# Designing a nanobody against a ciliate calponin-homology domain

How does a nanobody grip a surface made largely of polar side chains? The target, a calponin-homology (CH) domain-containing protein from Ciliophora, offers helices and loops in which amides, hydroxyls and charges surround a few aromatic rings. Water already suits those polar groups, so a binder must repay the cost of displacing it.

Target sequence: MKSKDMDAPPLSEDELNEIYNWVDSVPLSRPKKHIGRDFADGVLIAEIIQHYVPSIIDIHNYSLAHSVQQKQYNWNTLNAKVFRKMGFQITQKDIDAVIQVIPEAIERILKVIQVKLDMFLEHSEQNQVQKQEKPNEISKNQNQVNHSKSAVNNKQNDKDLVIQDQKETIEILELKIQKLEQLVKLKDSKIQQLTQKLQQAGIK

Starting nanobody: EVQLVESGGGLVQAGESLRLSCAASGSISSNHAMGWYRQPPGKQREGVAAIFPDGGLRYAESVKGRFAISKANAKNTVYLQMNSLRPEDTAVYYCKVNDPYNDYWGQGTQVTVSS

Computed backbone of the complex, before any changes:
């Protein structure tokens, strides 16, 4: 299979350098000796997603893979459980190219993922800001703890109910903080890449 | 349809060992993974260990070197050997069987580690 047969668009030299800088900015579990081989099993992709959006990925669904079959399993799992939530899919043709370590195949896929990840984080931020701007005192929240908790007793537990509500509010706020931190990480990485590009192009 | 039965949970003291088992019944894809998750009190469910179709393994960082997952293919059974248990390992432990498109969960078994 040749790289020109991929559905993911080809990259310019500048885009390739940007992708390499981006990948270098993400802490990964394995040394990056050969990006094509190191990324072929999809596990480092899962780690990149976990770094930015841990809430949409379960890293325990992915195992370092030596066989084509397990690599295919990992990429199918990424498509079905992660990329679909981000609004896209990697085609089988492109997966085959990555597994076969076709030159530039993984770089093209990384660019697609970078763009979709940026879009996903911006969309999630907009939705959360809109929810906060409209205070809703609608007590429509059912406790997600799906138990037959009857309100039978425990009027003396009113403080316990307030504490539980405060804990849930804290958890929501912590999630919002986490998402904002993820967006800052992505934007900081892009600022670093753009700064390096300016240094390379204009100021020697 | 896949049905999962966990066993082996209980109450132990810190530093002791337990072995969990999960027997899977029903039609299972040859391209499936099996594993263990846990839900500590008041926290979200988290992954603990997994064994994949090619024999590959994954462990949570907090259990590496203490826990070992293994599989008996002839029995469609997965095991979790838990050594050097700590109070923070206290949780309901769930067996999971999955392929890229389907997840199957057991009902869970309680593990309590007292200090």
């Amino acid at each position: 299979m040749k790289s020109k047969d991929m559905d993911a668009p080809p990259l310019s030299e500048d885009e390739l350098n940007e992708i390499y800088n981006w990948v270098d900015s993400v802490p990964l579990s394995r040394p990056k000796k050969h990006i094509g081989r190191d990324f072929a099993d999809g596990v480092l992709i899962a780690e990149i997603i976990q770094h930015y959006v841990p809430s949409i990925i379960d890293i325990h669904n992915y195992s370092l893979a030596h066989s084509v079959q397990q690599k295919q399993y990992n990429w199918n799992t990424l498509n079905a459980k992660v990329f679909r939530k981000m609004g896209f899919q990697i085609t089988q043709k492109d997966i085959d190219a990555v597994i076969q370590v076709i030159p530039e195949a993984i770089e093209r896929i990384l660019k697609v993922i970078q763009v979709k990840l940026d879009m996903f984080l911006e969309h999630s931020e907009q939705n959360q800001v809109q929810k906060q701007e409209k205070p809703n005192e609608i007590s429509k929240n059912q406790n997600q703890v799906n138990h037959s908790k009857s309100a039978v007793n425990n009027k003396q537990n009113d403080k316990d109910l307030v504490i539980q509500d405060q804990k849930e509010t804290i958890e929501i706020l912590e999630l919002k903080i986490q998402k904002l931190e993820q967006l800052v990480k992505l934007k900081d990485s892009k600022i670093q890449q753009l700064t390096q590009k300016l240094q390379q192009a204009g100021i020697k | 349809e896949v049905q999962l039965v966990e066993s082996g949970g209980g109450l132990v003291q810190a530093g002791e060992s337990l072995r969990l088992s999960c027997a899977a019944s029903g039609s299972i894809s040859s391209n499936h993974a099996m594993g263990w998750y846990r839900q500590p009190p008041g926290k979200q469910r988290e992954g603990v260990a997994a064994i994949f179709p090619d024999g590959g393994l994954r462990y949570a960082e907090s259990v590496k070197g203490r826990f070992a997952i293994s599989k008996a293919n002839a029995k469609n059974t997965v095991y979790l050997q838990m050594n050097s248990l700590r109070p923070e390992d206290t949780a309901v432990y769930y067996c999971k069987v999955n392929d890229p498109y389907n997840d199957y969960w057991g009902q869970g078994t309680q593990v309590t580690v007292s200090s």

Numbering is sequential along each chain and follows no antibody scheme. Every structure and verdict here comes from computer prediction, with nothing measured in the laboratory. Each candidate makes one substitution in the nanobody and is compared with the baseline, the best design so far.

1. What does D99S do in CDR3, where the aspartate's backbone hydrogen-bonds to target K81? Predicted binding is reduced. Serine keeps that bond and binder N98 gains one to target N61, but binder N31 loses contact with target Y73. The cost may come from small shifts elsewhere in the interface.

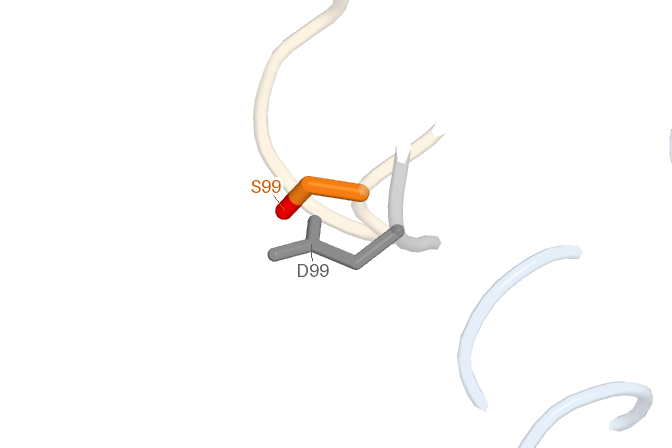
D99S, with the old binder laid onto the new pose, the old side chain gray and the new one orange; no target residue (blue in these close-ups) is near enough to be drawn. These views use one predicted model apiece and draw its polar contacts as dashes; the description keeps to bonds found in a majority of the models.

2. How does Y101S fare, replacing a CDR3 ring that rests on target A80? It reduces predicted binding. Serine only grazes A80, and although binder A33 gains a backbone hydrogen bond to target Y73, binder N31 and P100 lose contact with target Y73 and T77, respectively. The ring probably supplies nonpolar cover that serine cannot.

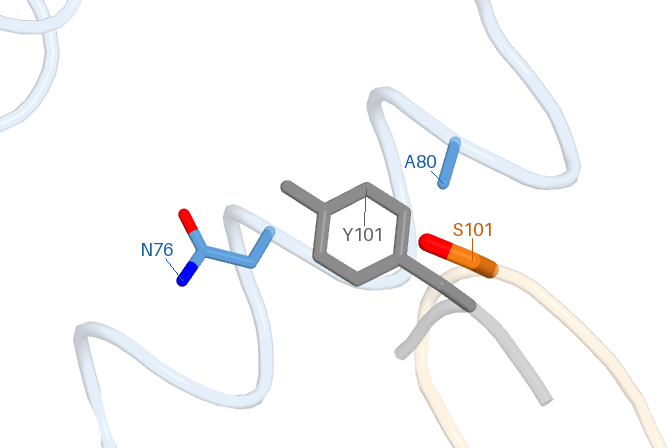
Y101S, with target N76 and A80.

3. What about L57H, at a CDR2 leucine that just brushes target S63? Predicted binding is sharply reduced, and no reliable complex emerges. So faint an original contact does not explain the loss.

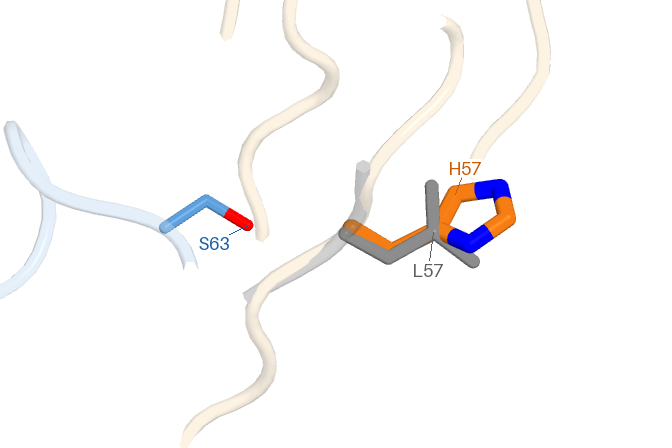
L57H, with target S63.

4. What follows from D103P, given this CDR3 aspartate's salt bridge to target K81? The result is a large reduction in predicted binding, with the nanobody's placement left uncertain. Proline removes the charge and constrains the backbone, and either could be responsible.

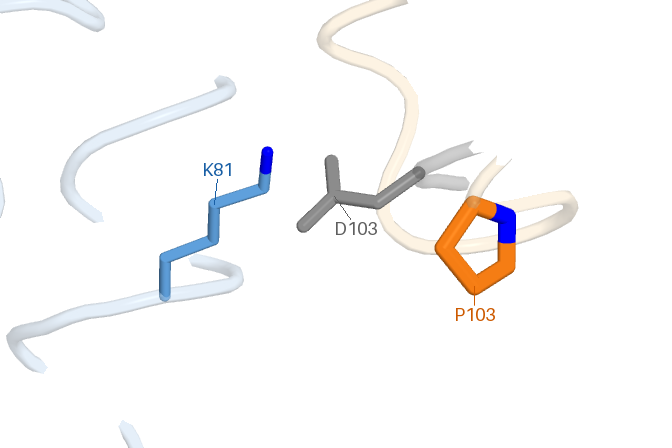
D103P laid onto the earlier design's pose, with target K81.

5. How does D99Y compare, at the position whose backbone bonds to target K81? Predicted binding is essentially unchanged, so the baseline stays. The backbone bond survives, binder A33 gains contact with target Y73, and binder N98 bonds to K81. Meanwhile binder N31 and P100 leave Y73, and P100 also leaves target N76. Gains and losses seem to cancel, and the aspartate's charge appears dispensable.

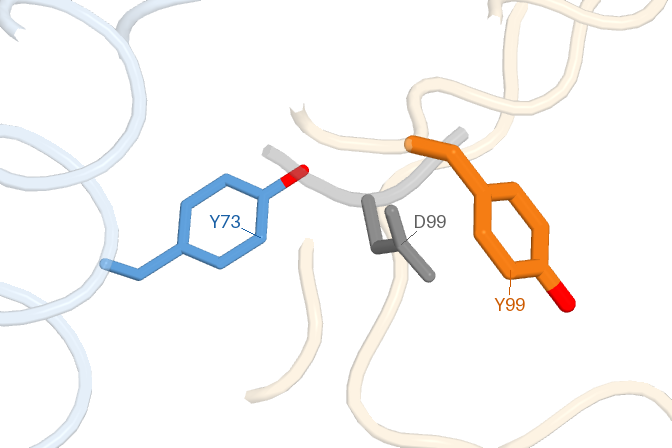
D99Y, with target Y73.

6. What happens with F52V, where the CDR2 phenylalanine nestles among target N61, Y62, S63, Q70 and Y73? Predicted binding is greatly reduced, and the complex cannot be modelled with confidence. Valine is probably too short to span this patch.

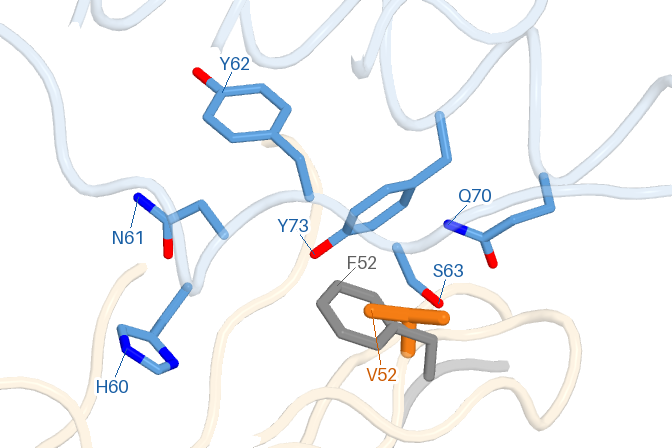
F52V laid onto the earlier design's pose, with target H60, N61, Y62, S63, Q70 and Y73.

7. And F52L, which puts leucine in place of that same ring against target Y73 and its neighbors? A large reduction in predicted binding follows, again without a dependable pose. Hydrophobicity alone seems insufficient, which suggests that the flat shape matters.

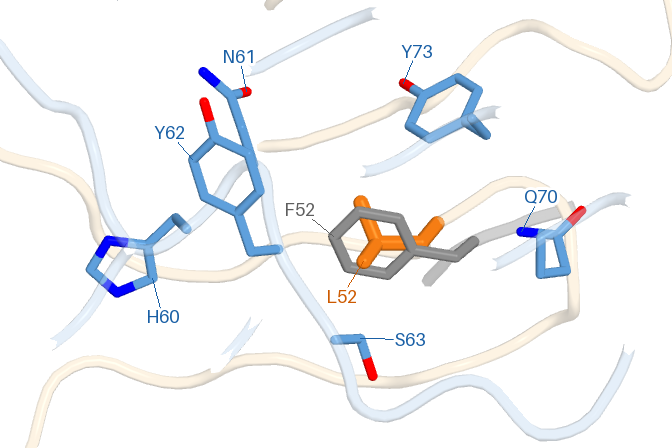
F52L, with target H60, N61, Y62, S63, Q70 and Y73.

8. What does D54S bring to CDR2, where aspartate leans against target Q70? Predicted binding is improved, and this candidate becomes the baseline. Serine keeps the contact and adds a hydrogen bond to Q70, while the backbone of binder P100 bonds to target K81. A neutral hydroxyl probably pairs with the glutamine at less cost than a carboxylate, which is hard to strip of water.

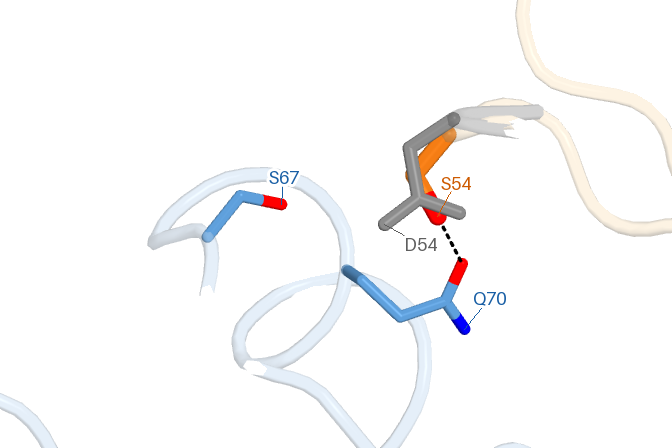
D54S, with the old binder laid onto the new pose and target S67 and Q70 drawn.

9. With S54 in place, what does F52Y do to the ring lying between the target's N61–S63 stretch and Y73? It greatly reduces predicted binding and yields no trustworthy pose. Only a hydroxyl is added, so the site may lack room or a partner for it. Valine, leucine and tyrosine together point to a close fit around phenylalanine.

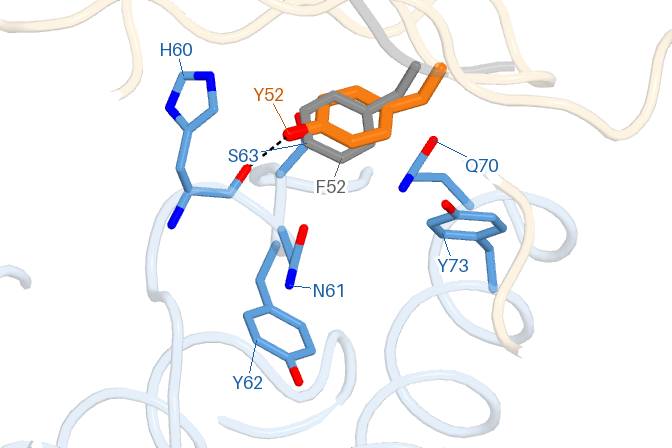
F52Y, with target H60, N61, Y62, S63, Q70 and Y73.

10. How does N98D play out, at a CDR3 asparagine that hydrogen-bonds to target Y73? Predicted binding is reduced. The aspartate trades that bond for a salt bridge to target K81, while binder K96 loses its bridge to target D58 and sits near the like-charged K81. The N31 contact with Y73 and the P100 bond to K81 also go. The new charge pair apparently costs more in rearrangement than it returns.

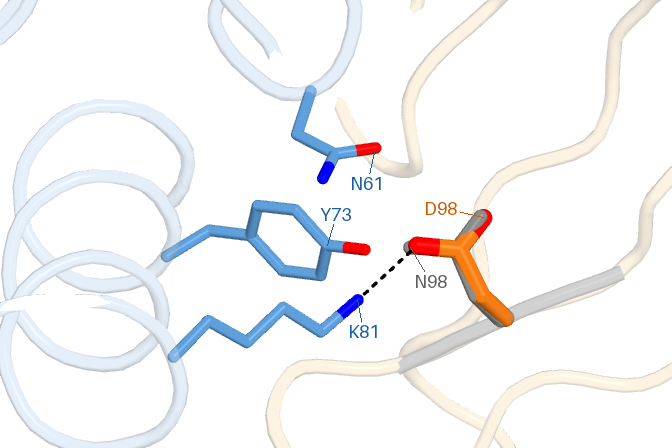
N98D, with target N61, Y73 and K81.

11. What is the effect of A33G, removing a CDR1 methyl group that lightly touches target Y73? Predicted binding is strongly reduced, with no clear binding arrangement. The contact seems too slight to account for this, though alanine may help hold the local shape.

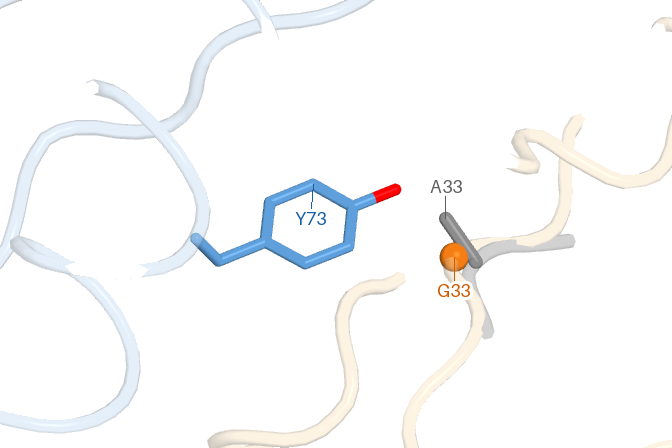
A33G laid onto the earlier design's pose, with target Y73.

12. What comes of N102D, at a CDR3 residue only marginally in contact with target K81? The substitution reduces predicted binding. Aspartate remains on the fringe of K81 without forming a salt bridge, and binder P100 loses contact with target T77. An unpaired charge may unsettle the loop.

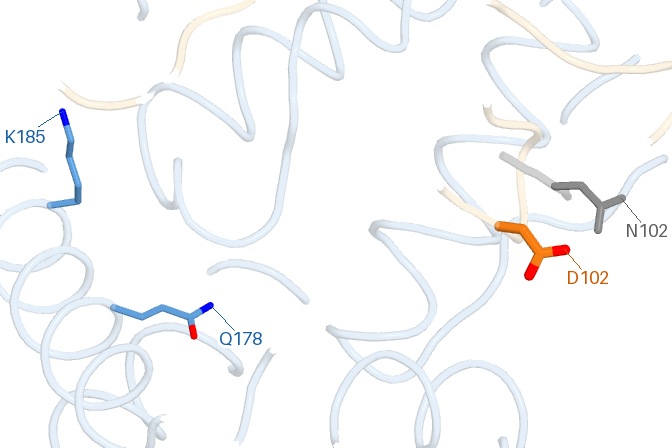
N102D, with target Q178 and K185.

13. How about Y101P, exchanging the tyrosine over target A80 for proline? Predicted binding is reduced by a wide margin, and the pose becomes uncertain. Like serine, proline lacks the aromatic ring, and placing it directly after binder P100 may also distort CDR3.

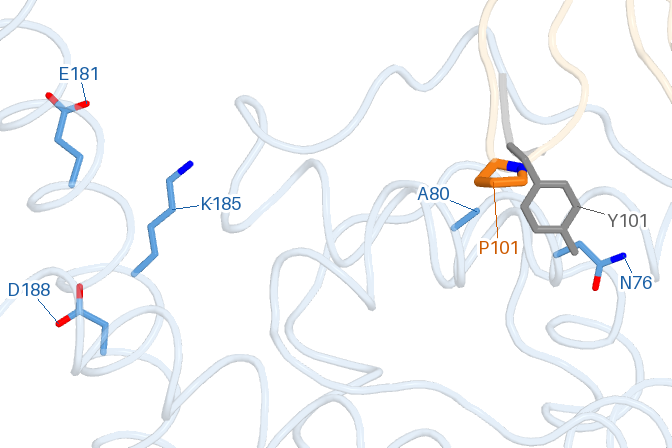
Y101P, with target N76, A80, E181, K185 and D188.

14. What does S29Y do at a CDR1 position with no consistent target contact? Here predicted binding is heavily reduced, and no convincing complex forms in the model. The contacts offer no explanation, though the bulk might disturb the loop.

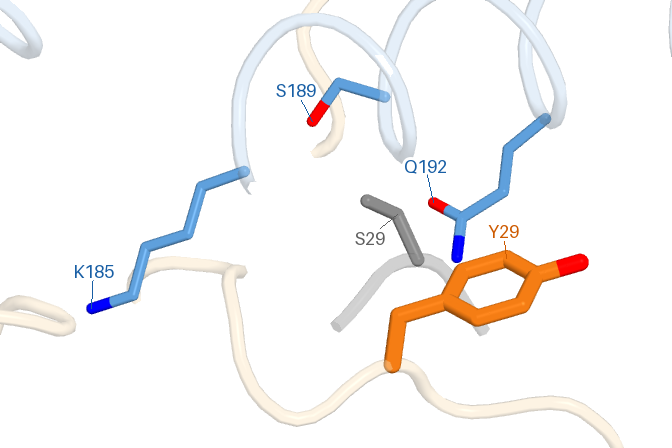
S29Y, with target K185, S189 and Q192.

15. What happens when A33V enlarges the alanine at the edge of target Y73? Predicted binding is greatly reduced. Valine does press against Y73, but binder N31 and P53 both lose contact with it. With glycine also faring poorly, this position seems to need a side chain of alanine's size.

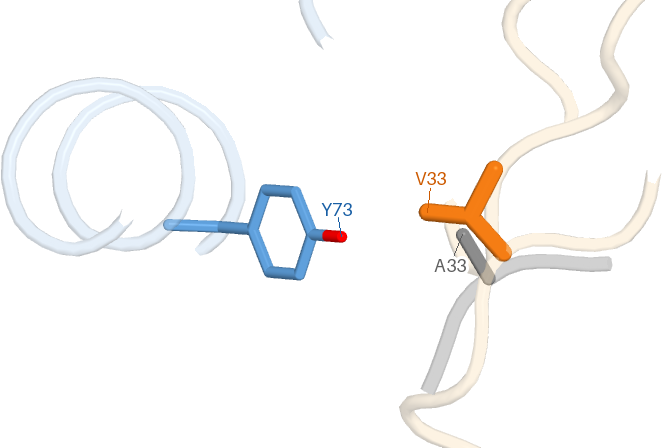
A33V, with target Y73.

16. How does P53F fare, replacing a CDR2 proline that lies against target Y73? Predicted binding is greatly improved, making this the new baseline. Phenylalanine keeps Y73 and extends to target Q69 and Q70, although the N31 contact with Y73 and the P100 bond to target K81 are lost. Covering more of the helix with a nonpolar ring probably outweighs both.

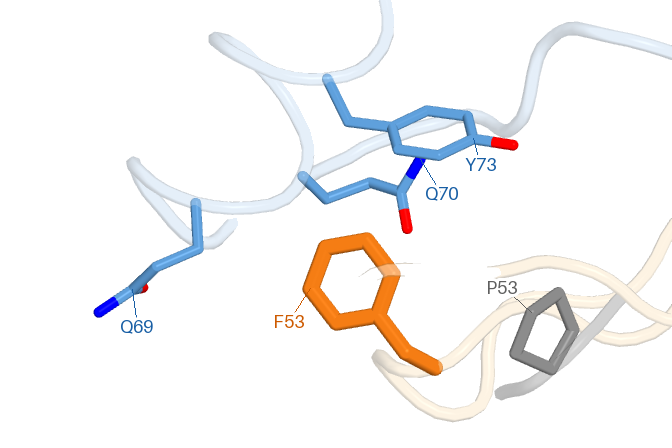
P53F, with target Q69, Q70 and Y73.

17. What does F53Y make of that ring's contacts with target Q69, Q70 and Y73? It sharply reduces predicted binding. Tyrosine retains only Q69, and new backbone bonds from binder D99 and P100 to target K81 do not compensate. The hydroxyl likely pulls the ring out of its seat.

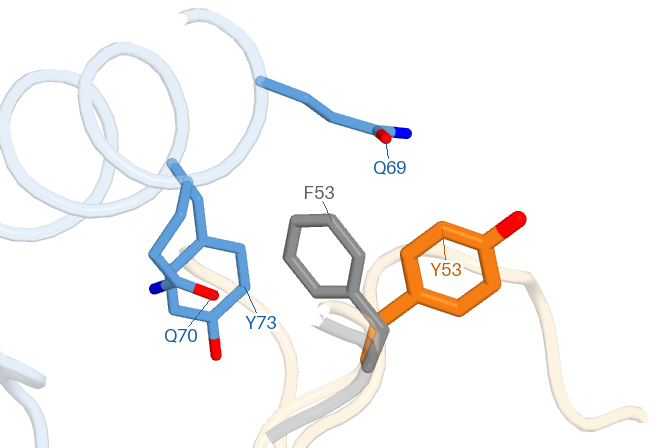
F53Y, with target Q69, Q70 and Y73.

The best design overall carries D54S and P53F. Its predicted binding is greatly improved over the start, and its interface is modelled with confidence.

Final nanobody: EVQLVESGGGLVQAGESLRLSCAASGSISSNHAMGWYRQPPGKQREGVAAIFFSGGLRYAESVKGRFAISKANAKNTVYLQMNSLRPEDTAVYYCKVNDPYNDYWGQGTQVTVSS

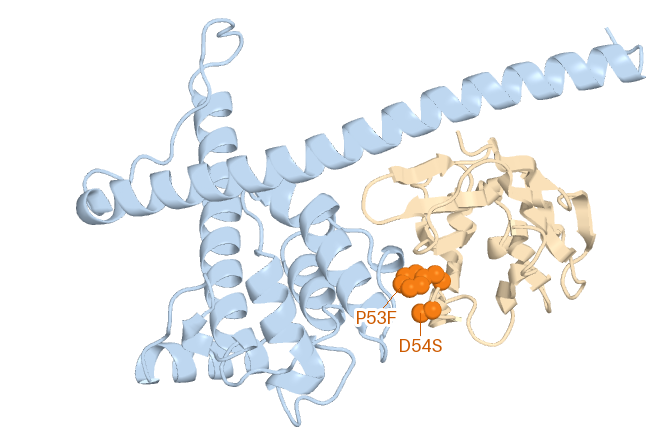
The final complex, with the target pale blue, the binder pale orange and the side chains that differ from the start as orange spheres.

What, then, does this target want from a binder? The predictions favor phenylalanines at binder positions 52 and 53, which share target Q70 and Y73 and reach toward N61–S63 and Q69, respectively. Beside them, a small hydroxyl at 54 suits target Q70. In CDR3 they favor a neutral N98 bonding to target Y73, a ring at 101 over target A80, and D103 paired with target K81.

Other contacts persist but are untested by substitution. Binder Y37 and K96 engage target D58, K96 also bonds to target N61, binder R58 bonds to the backbone of target I59 and Y62, and binder P100 lies against target Y73, N76 and T77.

The predictions disfavor tyrosine at 52 or 53, aliphatic replacements at 52, extra negative charge at 98 or 102, proline at 101 or 103, serine at 99 or 101, and glycine or valine at 33. They also favor keeping binder S29 and L57, a reminder that a residue with little target contact is not necessarily free to change.